# Mutating a nanobody against a YtkA-like domain-containing protein

The target was a YtkA-like domain-containing protein from a Nitrospirota bacterium.

Target sequence: MVRGSELKWLFALVPLFLVLSCAEGGDVMPDCFPDKGSCIKQMGEGRVIFEISPRPVRTMEDLMFTMKLEGMGSDPERILLDLSMPGMEMGENRIILERKNGGFYEGKGIIVRCPSGRRLWRATFWVPGAGETEFLFEVDREK

Starting nanobody, numbered sequentially along the chain: QVQLVESGGGLVQPGRSLRLSCAASGYTGRIIEMAWYRQAPGKQRELVASIVGEDITYYADSVKGRFTISRDNGKNTVYLQMNSLKPEDTAVYYCNVQSGKYWGQGTQVTVSS

A model of the two together, with the target as the first chain:
């Protein structure tokens, strides 16, 4: 039999935790290192391969974002990329990746400099017919 | 909490058209991906069409050229225009958002003489 004291504690923590989830400084870690190579994740039965060029990747510079879909059941003409910073409310920063030869998708964009000095970014890809995936990476300042 | 309400289903003859609507409420901000799935009796639920952003679409091969997915700008409402309906399109149609996280209750579409 479970006593209510642990339930009361858990209930109190849940509301406070939801409020605190708006705060920065959590344990969000990069899982993608664009300066060192491609970033790869499984998606359904296939995989996606994400790159940013030119390297080194810098803020405030013109960048090419590419994705290759391998072994996917979906072959859309366009993929949507959203660039955001974890824990910050930002305006829309969306890039359309257009289909190219060889199953590659690419689109141009800029990663803006955060005045606060934060460098952690999230690239979220929506692949029509296959779902979504994201990569977390850091970007150094220009120059 | 997020709720999805489908409408527009019904009984129609083969070759006719129906338009389904799904309104999402309780979600803050714009939903990026919205989709229609369907499930016929005794079959697995299958993706019919999806829309990402304003106009990036996907269609299952069985419906390409006959069905059109669209959404209302600035609203979290998705539509499915179903033309040239066939008996094989008979199913419960479900609205979905967030790649399967939120589901509607479904609306029945029956294509029969």
């Amino acid at each position: 039999m479970v006593r209510g004291s642990e339930l009361k504690w858990l209930f109190a923590l849940v509301p406070l935790f939801l409020v605190l989830s708006c705060a920065e400084g959590g344990d969000v870690m990069p899982d993608c290192f664009p300066d060192k190579g491609s970033c790869i994740k499984q998606m359904g039965e296939g995989r996606v391969i994400f790159e940013i060029s030119p390297r080194p990747v810098r803020t405030m510079e013109d960048l090419m974002f590419t994705m290759k879909l391998e072994g996917m059941g979906s072959d859309p003409e366009r993929i949507l990329l959203d660039l955001s910073m974890p824990g910050m409310e930002m305006g829309e920063n969306r890039i359309i990746l257009e289909r190219k030869n060889g199953g590659f998708y690419e689109g141009k964009g800029i990663i803006v400099r955060c005045p606060s000095g934060r460098r952690l970014w999230r690239a979220t890809f929506w692949v029509p017919g296959a779902g979504e995936t994201e990569f977390l990476f850091e970007v150094d300042r220009e120059k | 909490q997020v709720q999805l309400v489908e409408s527009g289903g019904g009984l129609v003859q083969p070759g006719r058209s129906l338009r389904l609507s799904c309104a999402a409420s309780g979600y803050t901000g714009r939903i990026i991906e919205m989709a229609w799935y369907r499930q016929a009796p005794g079959k697995q639920r299958e993706l019919v069409a999806s829309i990402v952003g304003e106009d990036i679409t996907y269609y299952a091969d069985s419906v390409k050229g006959r069905f059109t997915i669209s959404r209302d700008n600035g609203k979290n409402t998705v539509y499915l225009q179903m033309n040239s309906l066939k008996p094989e399109d008979t199913a419960v149609y479900y609205c979905n958002v967030q790649s399967g996280k939120y589901w509607g209750q479904g609306t029945q579409v029956t294509v029969s003489s």

All structures and effects described here were predicted by a structural model and, though plausible, have not been verified by experiment.

## Round 1: S50L

S50L was predicted to underperform its parent, the starting design, by a wide margin. In the binder's CDR2, S50 had hydrogen-bonded to the backbone of target G129. Leucine has no hydroxyl and may have crowded that loop, although the variant could not be placed reliably.

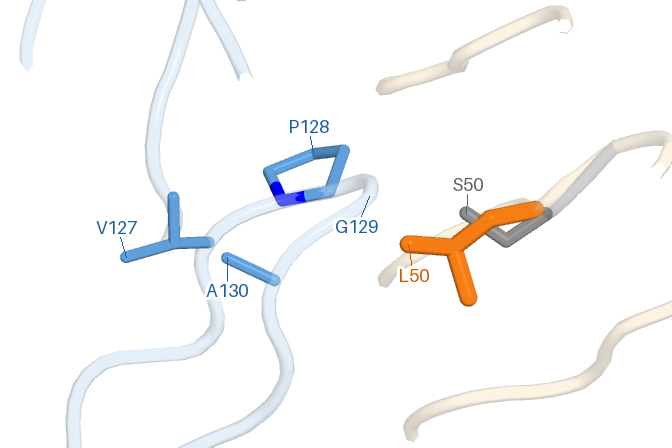
S50L overlaid on the parent's pose near target P128, G129 and A130, with the old side chain gray, the new one orange and target residues blue. Here and below, any dashes link polar atoms that lie close in one sampled model; a bond that most other predictions lack is treated as absent in the text.

## Round 2: S50I and D55K

Together, S50I and D55K were expected to hurt binding severely. No dependable pose emerged. Isoleucine could not supply serine's hydrogen bond, while lysine reversed a CDR2 charge that had formed a salt bridge with target R78. Either change could have been responsible.

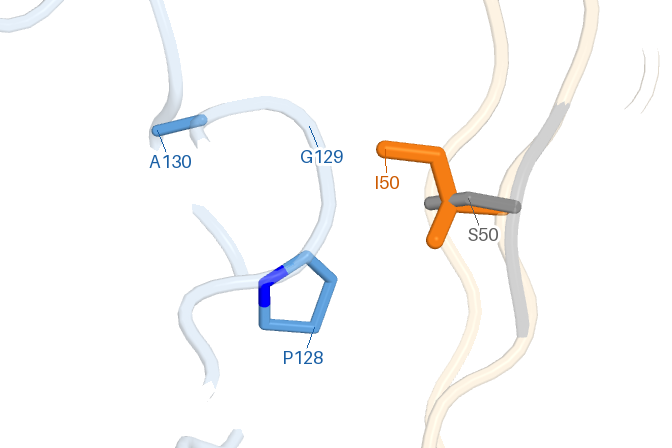
S50I overlaid on the parent's pose beside target P128, G129 and A130.

## Round 3: G53L and Y59T

The predicted effect of G53L and Y59T on binding was positive. Binder G53 had made no lasting contact, whereas L53 lay against target L80 and R94, plausibly adding nonpolar packing on these strands. Position 59, also in CDR2, had no steady partner before or after. The contacts pointed to leucine, but neither mutation was tested alone. Both were carried forward.

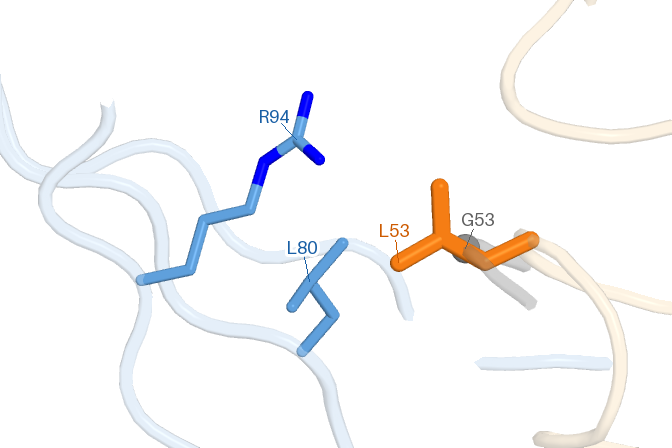
G53L with target L80 and R94.

## Round 4: V52T, L53F and Y58M

Against the new parent, V52T, L53F and Y58M fared far worse in the model. Binder V52 had nestled against target L80, W126 and P128, L53 against L80 and R94, and Y58 against S74, P128 and G129. A polar threonine and two reshaped side chains may have spoiled this fit, but the pose was too uncertain to tell.

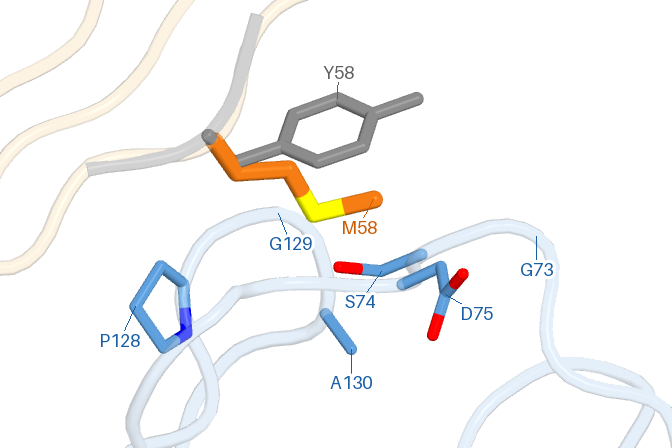
Y58M superimposed on the parent's pose near target S74, P128 and G129.

## Round 5: Y58G

Y58G was predicted to help binding, and the variant became the parent. Glycine gave up the ring's packing and only grazed target P76, P128 and G129. Elsewhere, however, binder L47 met target A130, binder T59 gained a backbone hydrogen bond to target S74, and the backbones of binder D61 and target G73 became hydrogen-bonded. Removing the side chain apparently let CDR2 and the adjoining framework settle closer.

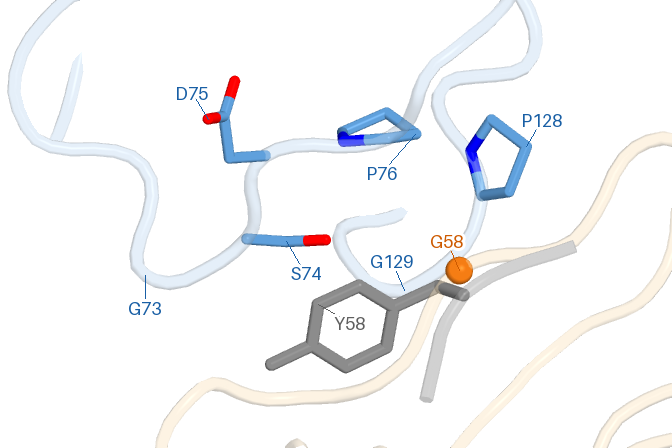
Y58G with target G73, S74, P76, P128 and G129.

## Round 6: R30K and D55E

The computed effect of R30K and D55E was strongly negative, although both preserved charge. In CDR1, R30 had formed a salt bridge with target E92, whereas K30 found no steady partner. Binder E55 kept the backbone hydrogen bond to target R78 but lost the salt bridge, and the bonds to target S74 and G73 disappeared. The longer acid may have fitted poorly.

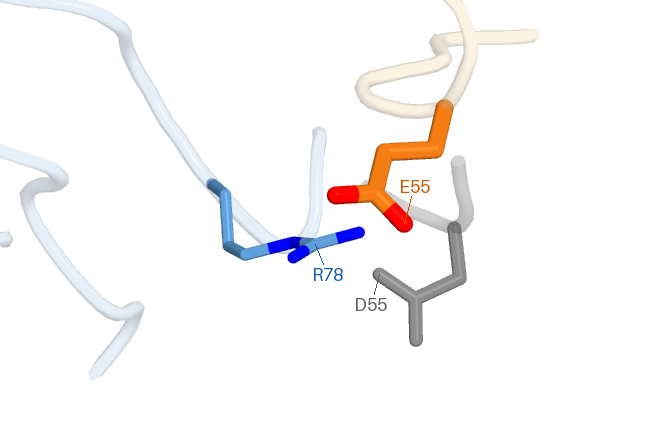
D55E beside target R78.

## Round 7: R30I

R30I roughly matched the parent in predicted binding and was not retained. Isoleucine made no stable contact, so the salt bridge to target E92 appeared dispensable. Arginine had also sat near target R94, and that repulsion may have offset the attraction.

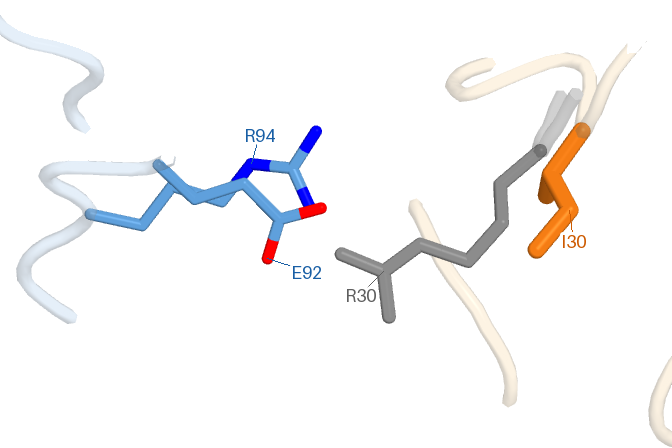
R30I with target E92 and R94.

## Round 8: S50R and S99R

S50R with S99R was expected to weaken binding greatly. Both binder serines had made hydrogen bonds, S50 to target G129 and S99, in CDR3, to target E132. Arginine might seem a natural partner for glutamate, but no convincing complex formed, perhaps because one or both sites lacked room.

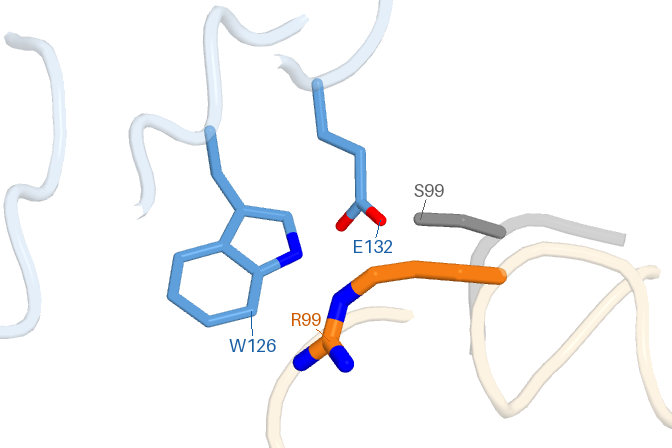
S99R laid onto the parent's pose near target W126 and E132.

## Round 9: R30G and E33Y

The modelled effect of R30G and E33Y was sharply negative. Binder G30 lost the link to target E92, Y33 rested on target W126 as glutamate had, and T59 lost its bond to target S74. Since arginine had proved replaceable, tyrosine's bulk or a more flexible CDR1 seemed the likelier cause.

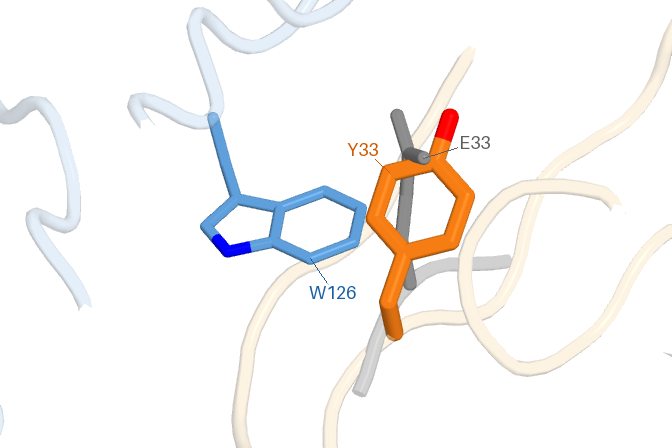
E33Y beside target W126.

## Round 10: R30H, D55G and I56V

The set R30H, D55G and I56V was predicted to fall far below the parent. It removed the acid that paired with target R78 and shortened binder I56, which had touched target R78, I96 and P128. These losses may have loosened CDR2, though no trustworthy pose was available to show it.

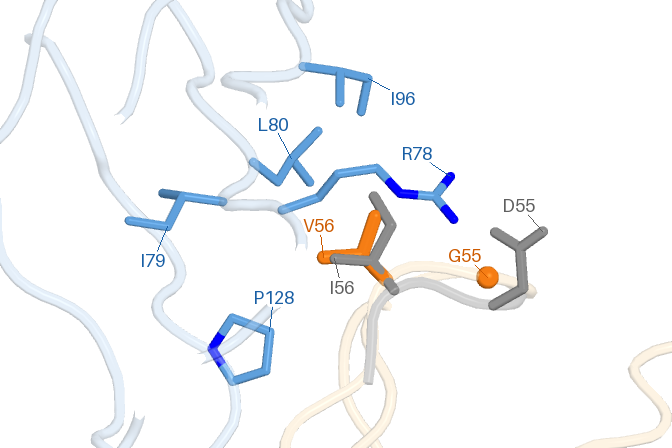
I56V and D55G with target R78, I96 and P128.

## Round 11: I32H, I56D and S99V

In the model, I32H, I56D and S99V badly hurt binding. Binder I32 had leaned on target R94 and W126. Both isoleucines gave way to polar residues at packing sites, while valine removed the hydroxyl that bonded to target E132. The variant's position remained unresolved, and the three costs could not be separated.

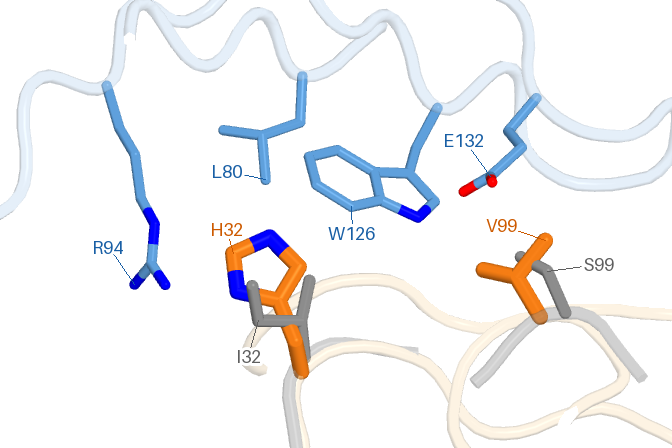
I32H and S99V overlaid on the parent's pose near target R94, W126 and E132.

## Round 12: S99G

The predicted effect of S99G alone was strongly negative. Glycine lost both the hydrogen bond and the packing against target E132. This suggested that a small polar contact anchored CDR3, although added backbone flexibility could also have contributed.

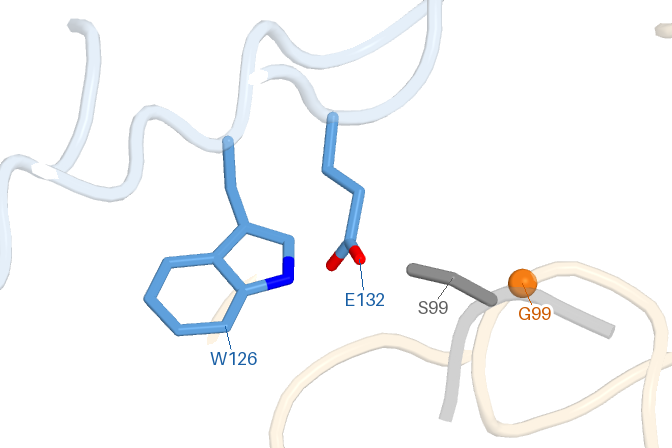
S99G with target W126 and E132.

## Round 13: E33V, L53Y and I56W

E33V, L53Y and I56W left predicted binding about level with the parent, which was kept. Binder V33 still met target W126, and Y53 still met L80. Binder W56 touched target R78 and I96 and exchanged P128 for L80. Binder S99 gained a hydrogen bond to target W126, but I32 and V52 left that ring, and D55 lost its backbone bond to target R78. Gains and losses seemingly cancelled.

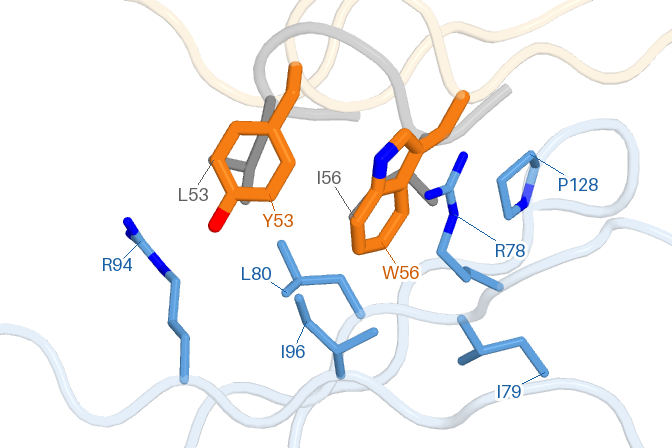
I56W and L53Y with target R78, L80 and I96.

## Round 14: E33F, S50Y and S99T

Combining E33F, S50Y and S99T was expected to damage binding severely. All three enlarged binder residues, which had contacted target W126, G129 and E132 respectively, and the model found no reliable arrangement. Replacing S50 was again a plausible cause, but threonine's suitability at position 99 remained unknown.

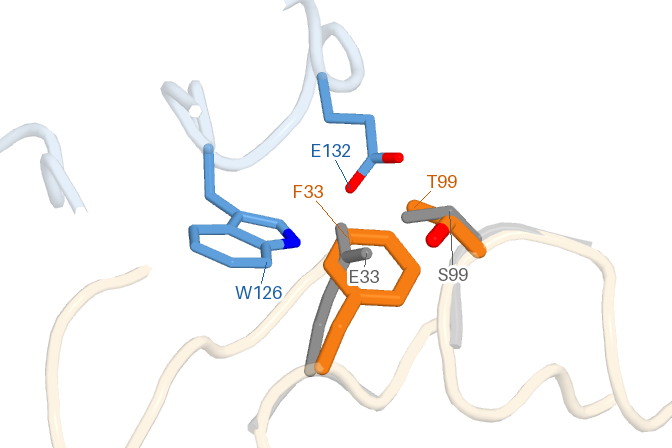
S99T and E33F superimposed on the parent's pose beside target W126 and E132.

## Round 15: R30Y and D55Q

The computed effect of R30Y and D55Q was heavily negative. The binder adopted a different pose, with Y30 against target R78 and I96, and Q55 touching target W126 and P128 and hydrogen-bonding to the G129 backbone. The salt bridges to target E92 and R78 were gone, and the latter may have helped orient the parent.

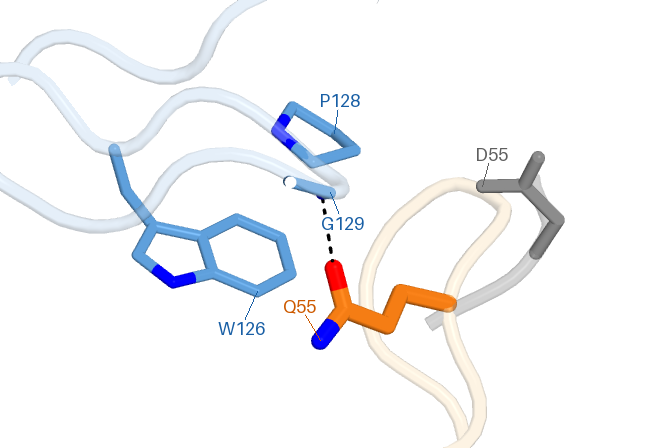
D55Q near target W126, P128 and G129, with the parent laid onto the new pose.

## Round 16: G58S

G58S was predicted to trail the parent by a large margin. Serine pressed against target P128 and the pose shifted. Binder L53 regained target R94, but the contacts of binder L47, T59 and D61 acquired in round 5 were lost. Even a small side chain seemed to obstruct the close approach that glycine allowed.

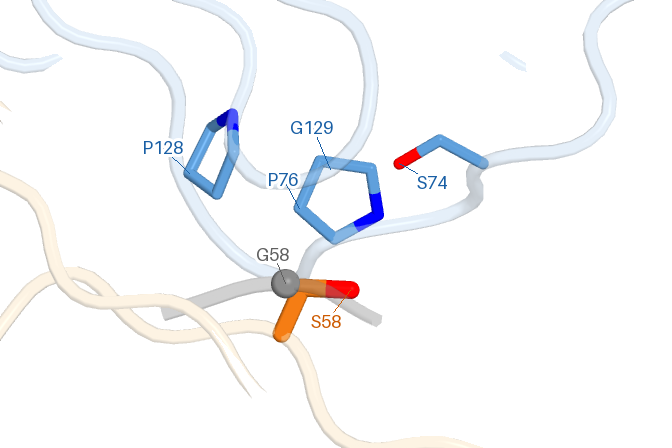
G58S with target S74, P76, P128 and G129.

## Round 17: E33V, I56L and G100R

E33V, I56L and G100R were predicted to help binding, and all three were carried forward. Binder V33 preserved packing against target W126 while removing a negative charge near target E132. In CDR3, R100 brushed that same glutamate, where glycine had made no steady contact. Binder L56 retained target R78 and traded I96 and P128 for L80. Better charge balance and repacking were both plausible, with no single mutation isolated.

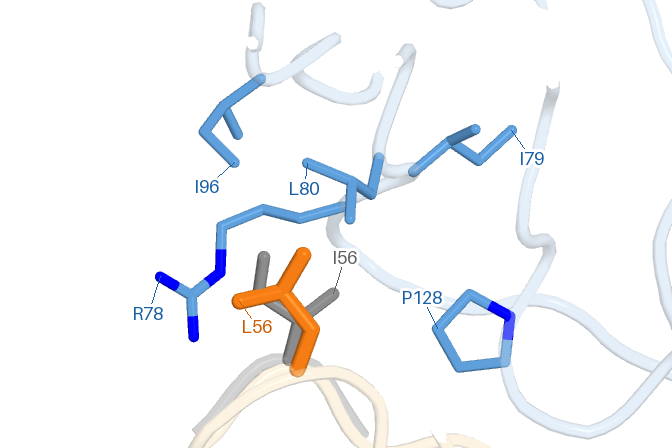
I56L with target R78, L80, I96 and P128.

## Round 18: V33W and T57V

The modelled effect of V33W and T57V was strongly negative. Binder W33 kept target W126 and added G131, while V57 skimmed target P128 and lost threonine's slight contact with P76. Backbone hydrogen bonds from binder D55, T59 and D61 all vanished. The large ring may have displaced the binder, though T57V could have shared the blame.

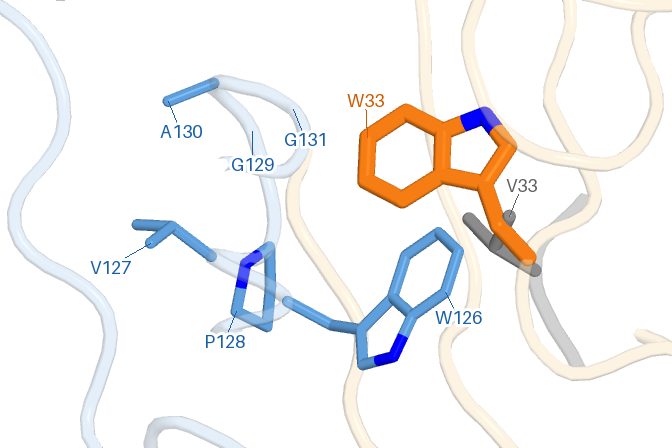
V33W with target W126 and G131.

## What this target wants from a binder

The best design came from round 17 and was predicted to bind far better than the start. It carried E33V, G53L, I56L, Y58G, Y59T and G100R.

Final sequence: QVQLVESGGGLVQPGRSLRLSCAASGYTGRIIVMAWYRQAPGKQRELVASIVLEDLTGTADSVKGRFTISRDNGKNTVYLQMNSLKPEDTAVYYCNVQSRKYWGQGTQVTVSS

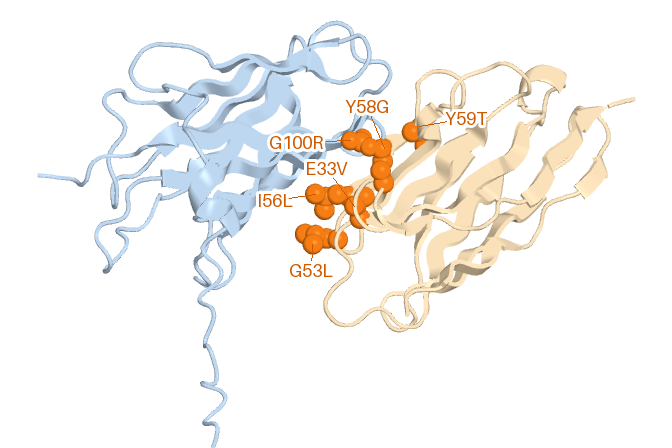
The final complex, with the target pale blue, the binder pale orange and side chains that differ from the start as orange spheres.

The predictions favored moderately sized nonpolar side chains at binder positions 32, 33, 52, 53 and 56, covering the target surface around L80, W126 and P128. They favored serine at 50 and 99, for hydrogen bonds to target G129 and E132, and aspartate at 55 beside target R78, although only its backbone bond persisted in the final complex. Glycine at 58 appeared to let binder T59 and D61 reach target S74 and G73, and framework L47 reach target A130. Position 30 tolerated isoleucine in place of arginine.

The predictions disfavored adding a side chain back at 58 or giving up either serine. Aromatic residues at 33, replacements at 55 and polar residues at 32, 52 or 56 also accompanied large losses, though only in combination with other mutations. Overall, close backbone fit seemed to matter more than extra side-chain bulk.